Designing an antibody Fv against the calponin-homology domain of human Rho guanine nucleotide exchange factor 7

Target sequence: MNSAEQTVTWLITLGVLESPKKTISDPEGFLQASLKDGVVLCRLLERLLPGTIEKVYPEPRSESECLSNIREFLRGCGASLRLELLFPPSQPPQHLVTTILLSASTFDANDLYQGQNFNKVLSSLVTLNKVTA

Starting Fv, numbered sequentially along each chain: VH: QVQLVQSGAEVKKPGASVKVSCKASGYTRHLRMINWMRQAPGQGLEWMGWIDIHRRYATYADKFQGRVTFTLDTSISTAYMELSRLRSDDTAVYYCARLGFIPDTIDVVLDIWGQGTLVTVSS VL: DVVMTQSPLSLPVTLGQPASISCRSSQSVVDEDGDSLLHWYLQKPGQSPQLLIYLASNRASGVPDRFSGSGSGTDFTLKISRVEAEDVGVYYCMQMQPGRITFGQGTKLEIK

Computed backbone of the complex, before any changes:
């Protein structure tokens, strides 16, 4: 299974992405289309780090609402990192959480929405999948 | 939207313990960290520590290490602060406050505070 | 430990006149991004503290524009351009270094 297929399977298993009705011939294209509105990314972050997502358009109807959702995911990643840096636990959290949040915060909304650099998005999700498995 | 309601005033004798509750209402799933502060009569604010609601661990200020414990009962959305071996200089108003995100930033600040709980320690 | 020192500790002011409160930290409170992790709170009589200024210079929601904050590194100032009766209370600066929160001693503002 390639990394896009593994990521699709992982997100479905987490319950943040709906299972497709048909076999997927283009897992990367399907993943970009499924993530494009930002809703699945916000659900993912809320599942992994509850309380970091504040405002989501659950049925976005415009490009600006989709981009707002993606930017809310990115803000939530940065905010979670900020919390860990300001209020470190007695034993530091595994560096993996921090690394994932930093990786996710390095792509911008149009890397996903317009597909300008989907490789950054996929790399972030692959890393996150590895550390939560 | 989130409100923090604390338990009522308490009078305790030296050597006893007190447990102050801080109940969250509203959109409590956005509640990540609770900080505890106290304020002795006529004096300033003093930070006691914090508890992470989701990771369920706490950090205590050095002055209170070994005497204070923060706990949670997530079934009723309530955080607790217990201070043991009370002395008269523990007389203070005790506050809980949430650590909230500043809109459109990654920064956090104590934005919502409970009403305070007066604890009086006297013989 | 970071020590936060406010001056003055008592500030009687005539209505409509300006007020200025100083906060000095024993160490820099600047983070890796250059932001000053220094905040101002007002505790009105009988109330819990409420956020006034965050990150040295940004007004919290609902705070009138007569309040302003400035400063960097270790020296910070809160200014009120025209004091009103509702501004009475104790003003605290607060810093947020990793692992610790520290408050200044407070400045009691009163109308004379």
């Amino acid at each position: 299974m390639n990394s896009a297929e593994q990521t699709v399977t992982w997100l479905i298993t987490l319950g943040v992405l709906e299972s497709p009705k048909k076999t997927i011939s283009d897992p990367e294209g399907f993943l970009q289309a499924s993530l494009k509105d930002g809703v699945v990314l916000c659900r993912l972050l809320e599942r992994l780090l509850p309380g970091t997502i504040e405002k989501v358009y659950p049925e976005p109807r415009s490009e600006s609402e989709c981009l707002s959702n993606i930017r809310e995911f990115l803000r939530g990643c940065g905010a979670s990192l900020r919390l860990e840096l300001l209020f470190p636990p007695s034993q530091p959290p595994q560096h993996l959480v921090t690394t994932i949040l930093l990786s996710a915060s390095t792509f911008d909304a149009n890397d996903l929405y317009q597909g300008q650099n989907f490789n950054k998005v996929l790399s972030s999700l692959v890393t996150l999948n590895k550390v939560t498995a | 939207q989130v409100q923090l309601v604390q338990s009522g005033a308490e009078v305790k004798k030296p050597g006893a313990s007190v447990k102050v509750s801080c109940k969250a209402s509203g959109y409590t799933r956005h509640l990540r960290m609770i900080n505890w502060m106290r304020q002795a009569p006529g004096q300033g604010l003093e930070w006691m520590g914090w508890i992470d609601i989701h990771r369920r661990y706490a950090t205590y200020a050095d002055k209170f290490q070994g005497r204070v414990t923060f706990t949670l009962d997530t079934s009723i959305s309530t955080a607790y602060m217990e201070l043991s071996r009370l002395r008269s200089d523990d007389t203070a108003v005790y506050y809980c406050a949430r650590l909230g995100f500043i809109p459109d930033t990654i920064d956090v600040v104590l934005d919502i505070w409970g009403q305070g709980t007066l604890v009086t320690v006297s013989s | 430990d970071v020590v936060m020192t406010q001056s003055p500790l008592s500030l009687p002011v005539t209505l409509g006149q300006p007020a200025s409160i100083s906060c000095r930290s024993s160490q820099s409170v600047v983070d890796e991004d250059g932001d000053s992790l220094l905040h101002w709170y007002l505790q009105k009589p009988g109330q819990s503290p409420q956020l006034l200024i965050y990150l040295a210079s940004n007004r919290a929601s609902g705070v009138p524009d007569r309040f302003s904050g400035s400063g960097s590194g270790t020296d910070f100032t809160l200014k009120i351009s025209r004091v009103e009766a509702e501004d009475v209370g104790v003003y605290y600066c607060m810093q947020m270094q990793p692992g610790r929160i520290t408050f200044g001693q407070g400045t009691k503002l009163e109308i004379k």

All structures and outcomes here are computed rather than measured, so read every effect on binding as a prediction.

1. The first mutant changes D to Q at heavy-chain position 104, in CDR-H3, where the aspartate only grazes target R75. Per the model, the change probably leaves recognition of the target intact. The mutant cannot be placed reliably on the target, so its contacts are unknown, but the negative charge seems dispensable here. The starting design remains the best design so far.

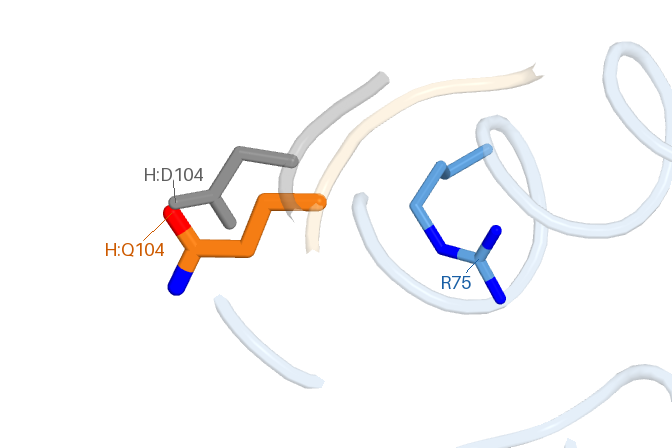
D to Q at heavy-chain position 104, with the old side chain in gray, the new one in orange and target R75 in blue. Throughout, dashed lines are the polar contacts of just the one model drawn; the text goes by what most predictions agree on, which may be fewer bonds.

2. Next is H to N at heavy-chain position 30, in CDR-H1, where the histidine hydrogen-bonds to the backbone of target I53. As far as predicted binding goes, the change is neutral, and it is not kept. The asparagine only brushes target G51 and I53, which suggests that the lost hydrogen bond is worth little or is offset by shifts elsewhere.

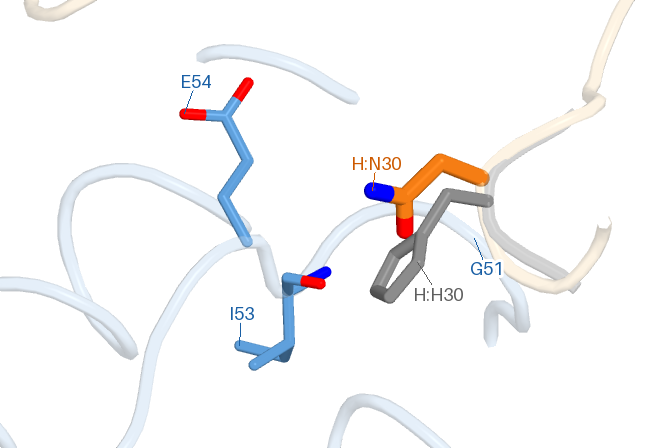
H to N at heavy-chain position 30, with target G51, I53 and E54.

3. Heavy-chain T105, in CDR-H3, makes glancing contact with target R75. Introduce T to S at position 105 and what you get is no real shift in predicted binding. The serine hydrogen-bonds to target R75 through the backbone, and the missing methyl group appears unimportant. The threonine stays.

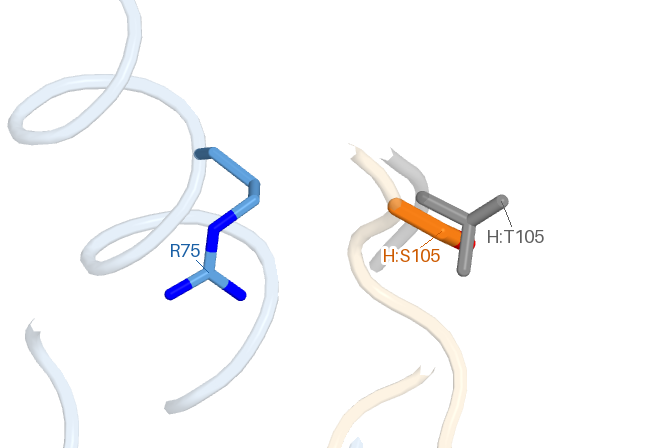
T to S at heavy-chain position 105, with target R75.

4. This mutant combines heavy-chain R to H at position 29, Y to L at 57 and F to K at 101 with light-chain I to L at 101. Heavy-chain R29 forms a salt bridge with target E46 and a backbone hydrogen bond with target G51. The tyrosine rests on target P89, the phenylalanine on target E54, A79 and L83, and the isoleucine on target F87. Once these changes are made, the Fv is predicted to bind about as before, and none is kept. There is no dependable structure to explain why so much substitution is tolerated.

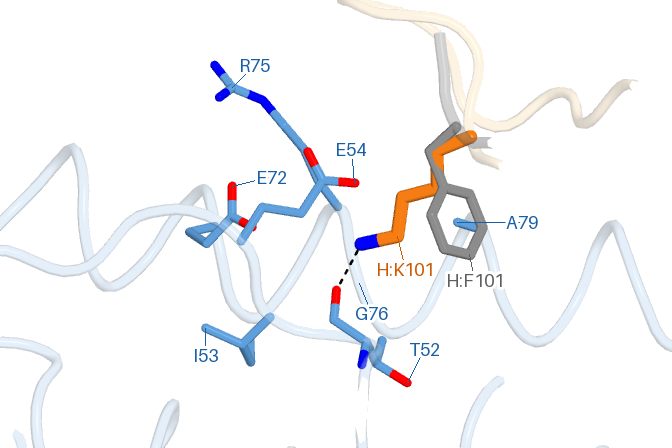
F to K at heavy-chain position 101, with target residues including E54, R75 and A79.

5. The heavy chain now takes R to Y at position 55, L to I at 99 and F to T at 101. The arginine pairs with target E84, the leucine lies against target L83 and F87, and the phenylalanine meets target E54, A79 and L83. Per the model, recognition is probably unchanged, so the starting design stands. The tyrosine hydrogen-bonds to target E84 and reaches target P93 and V97, the isoleucine keeps the leucine's partners, and the threonine makes only faint contact. Gains and losses may cancel.

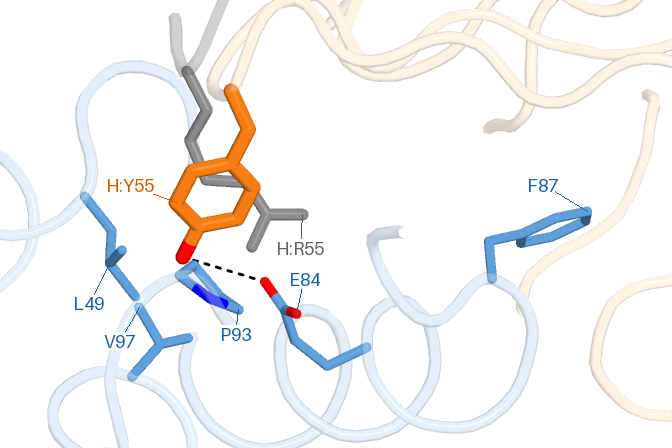
R to Y at heavy-chain position 55, with target residues including E84, P93 and V97.

6. Three heavy-chain neighbors become aromatic: T to Y at position 105, I to F at 106 and D to Y at 107. The threonine skims target R75, the isoleucine sits on target R75, G78 and A79, and the aspartate forms a salt bridge with target R82. For predicted binding, the combination is detrimental, and it is dropped. No reliable structure emerges. Plausibly the rings crowd the target helix, and tyrosine cannot replace the charge pair.

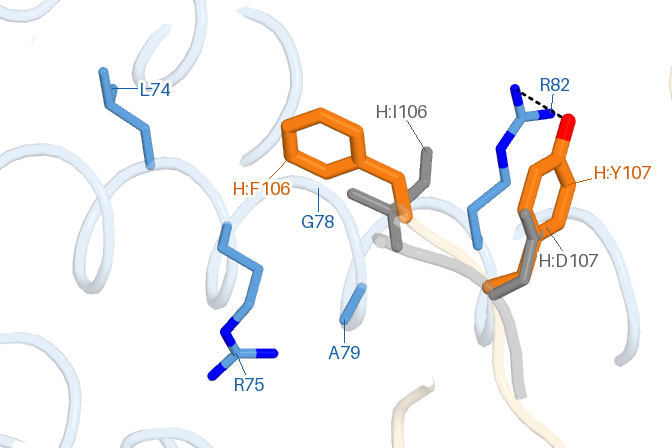
I to F at heavy-chain position 106 and D to Y at 107, with target R75, G78, A79 and R82.

7. Here the heavy-chain changes are R to K at position 29, R to H at 55 and I to Y at 106. The arginines pair with target E46 and E84, respectively, and the isoleucine covers target R75, G78 and A79. Introduce all three and what you get is a decline in predicted binding, so none is kept. The new contacts are uncertain. As in mutant 6, a ring at heavy-chain position 106 may fit poorly, though weakened salt bridges could also contribute.

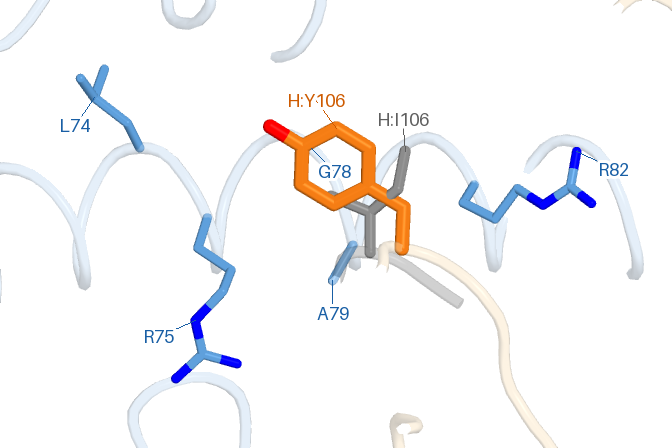
I to Y at heavy-chain position 106, with target R75, G78, A79 and R82.

8. Consider H to F at heavy-chain position 54, in CDR-H2, where the histidine leans on target P50. With this change in place, the Fv is expected to bind as before, and the histidine stays. The phenylalanine spreads across target L48, L49, P50 and L96, but heavy-chain R29 loses its salt bridge and light-chain P98 leaves target L86. Extra hydrophobic contact at one site need not improve the whole.

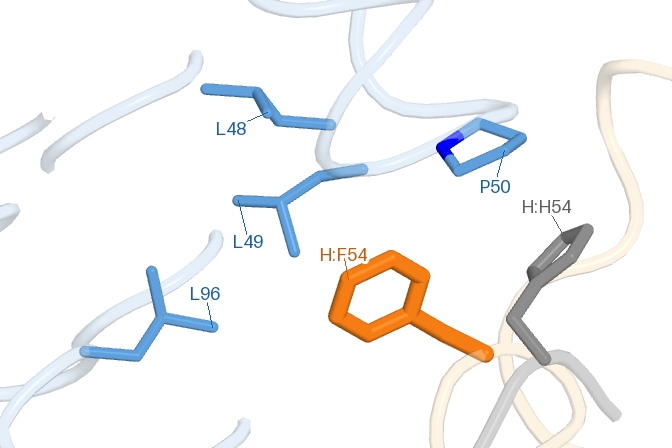
H to F at heavy-chain position 54, with target L48, L49, P50 and L96.

9. This mutant changes P to Q at light-chain position 98, in CDR-L3, where the proline rests against target L86. Per the model, this probably enhances recognition of the target, and it becomes the best design so far. The glutamine only grazes target L86 and P88. Elsewhere, heavy-chain H54 gains target L49, and heavy-chain R55 trades its salt bridge for a hydrogen bond to the backbone of target F87. The glutamine's own contacts do not explain the gain; removing proline's constraint may let the loop settle differently.

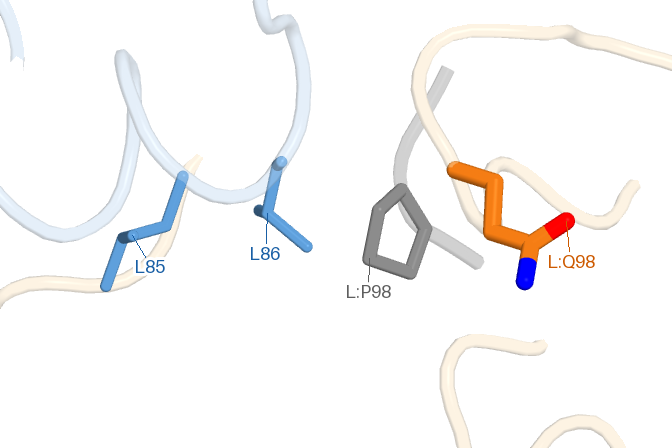
P to Q at light-chain position 98, with target L85 and L86.

10. On that background come heavy-chain R to F at position 29, R to D at 32 and I to T at 106. The first arginine contacts target E46 and G51, the second touches target L83 and pairs with target E84, and the isoleucine lies on target G78, A79 and R82. As far as predicted binding goes, the set is severely detrimental and is discarded. With no trustworthy structure, we can only infer that the aspartate may repel target E84, while threonine offers the helix less nonpolar surface.

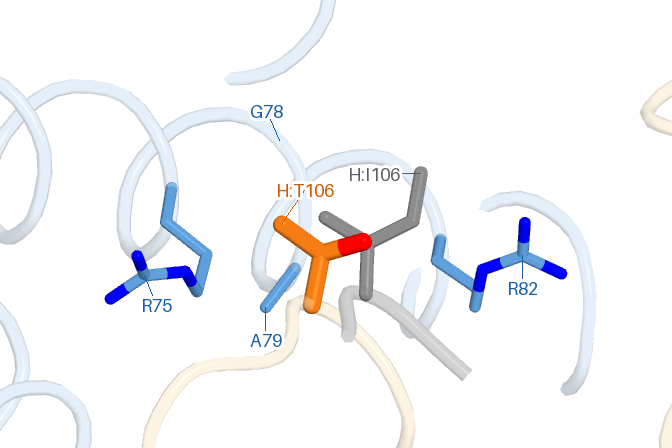
I to T at heavy-chain position 106, with target R75, G78, A79 and R82.

11. Heavy-chain W to V at position 50 and D to W at 104 accompany light-chain L to W at 37. The original tryptophan contacts target F87, the aspartate brushes target E54 and R75, and the leucine meets target L86. Make these changes and computed binding hardly shifts, so they are left behind. The valine still reaches target F87, heavy-chain W104 stays peripheral, and light-chain W37 touches target R82 as well as L86. Losses elsewhere, including the salt bridge of heavy-chain R32, may offset the added contact.

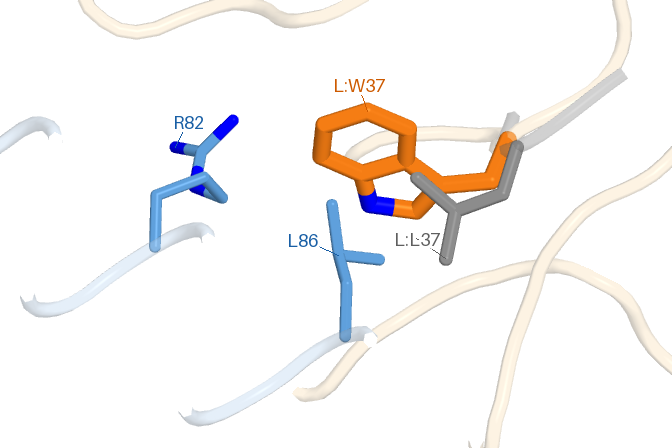
L to W at light-chain position 37, with target R82 and L86.

12. Now heavy-chain T to S at position 105 and V to L at 108 join light-chain Q to K at 98. The threonine has a backbone hydrogen bond with target R75, the valine contacts target L83, and the glutamine skims target L86 and P88. Once these changes are made, the Fv is predicted to bind more loosely, and mutant 9 remains the best design so far. The new contacts cannot be assigned. Since the serine alone is neutral in mutant 3, suspicion falls on the lysine, the leucine or the combination.

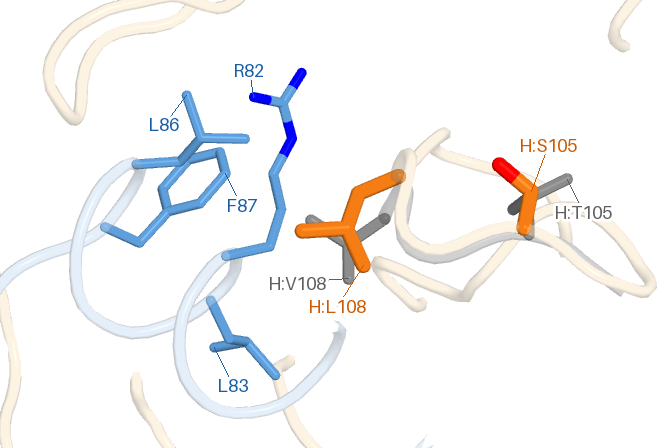
V to L at heavy-chain position 108 and T to S at 105, with target R82, L83, L86 and F87.

13. This mutant carries heavy-chain H to N at position 30 and V to L at 108, plus light-chain D to F at 33 and I to L at 101. The histidine contacts target G51 and I53, the valine meets target L83, the aspartate has no stable partner, and the isoleucine grazes target F87. Per the model, the set probably enhances recognition, and all four changes are carried forward. Heavy-chain L108 spans target L83 and F87, and light-chain F33 lies against target L81 and R82, while the other two make slight contact. Added nonpolar packing is the likely reason, though no change is isolated. The leucine's presence here also makes the lysine a stronger suspect in mutant 12.

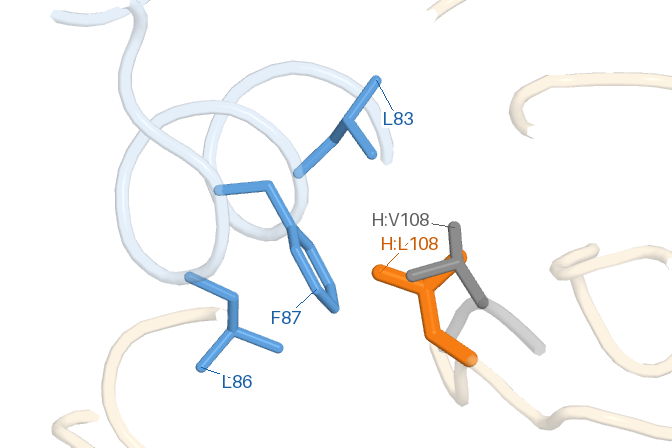
V to L at heavy-chain position 108, with target L83, L86 and F87.

14. The heavy chain next takes M to L at position 33, D to R at 52 and D to G at 104. The methionine contacts target F87, and heavy-chain D52 brushes target L83. Heavy-chain D104 has a backbone hydrogen bond with target E54 but sits near the like charges of target E54 and E72. For predicted binding, the set is slightly beneficial, and it is kept. The leucine retains target F87. The arginine lies along target L83 and F87, hydrogen-bonds to the latter's backbone and forms a salt bridge with target E84. Glycine keeps the backbone bond without the charge. Better charge matching may explain the gain, perhaps tempered by heavy-chain R55 and Y57 losing their hydrogen bonds to target F87.

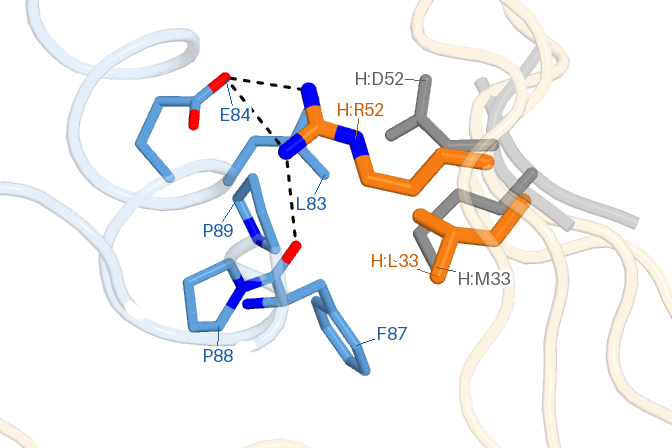
D to R at heavy-chain position 52 and M to L at 33, with target residues including L83, E84 and F87.

The best design overall is mutant 14, which also carries the changes from mutants 9 and 13. It is predicted to bind far better than the starting Fv, with moderate confidence in its modeled interface.

Final sequence: VH: QVQLVQSGAEVKKPGASVKVSCKASGYTRNLRLINWMRQAPGQGLEWMGWIRIHRRYATYADKFQGRVTFTLDTSISTAYMELSRLRSDDTAVYYCARLGFIPGTIDLVLDIWGQGTLVTVSS VL: DVVMTQSPLSLPVTLGQPASISCRSSQSVVDEFGDSLLHWYLQKPGQSPQLLIYLASNRASGVPDRFSGSGSGTDFTLKISRVEAEDVGVYYCMQMQQGRLTFGQGTKLEIK

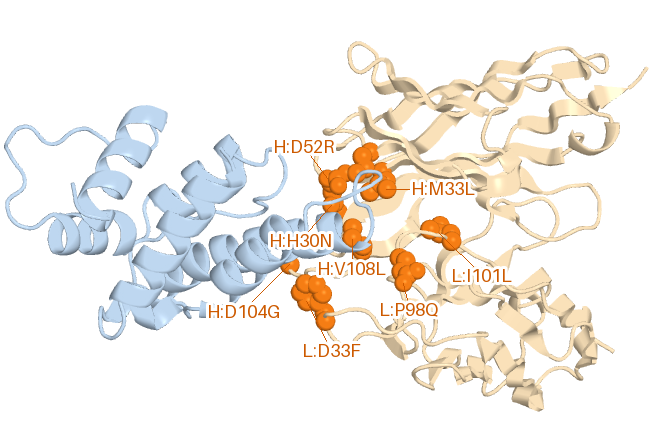
The final complex, with the target in pale blue, the Fv in pale orange and the side chains that differ from the start as orange spheres.

What does this target want from a binder? The predictions favor nonpolar cover for target L83 and F87, supplied collectively by heavy-chain L33, W50, L99 and L108. Beside that patch, they favor an aromatic ring at light-chain position 33 against target L81, R82 and L85, and isoleucine at heavy-chain position 106 over the small target residues G78 and A79. Light-chain G99 holds the backbone of target L86, and glutamine is preferred to proline just before it, the only gain traced to a single change.

Around this core, the predictions favor complementary charges: heavy-chain R52 and R55 for target E84, heavy-chain R29 for target E46, and heavy-chain D107 with light-chain D31 and D35 for target R82. Not every pair is essential, as the bridge to target E46 disappears in several neutral mutants. Heavy-chain positions 30, 101 and 104 also tolerate substitution.

The predictions disfavor designs with a ring or threonine at heavy-chain position 106, an acid at heavy-chain 32, loss of the acid at heavy-chain 107, or lysine at light-chain 98. Each of these warnings comes from mutants with several changes, so each remains an inference.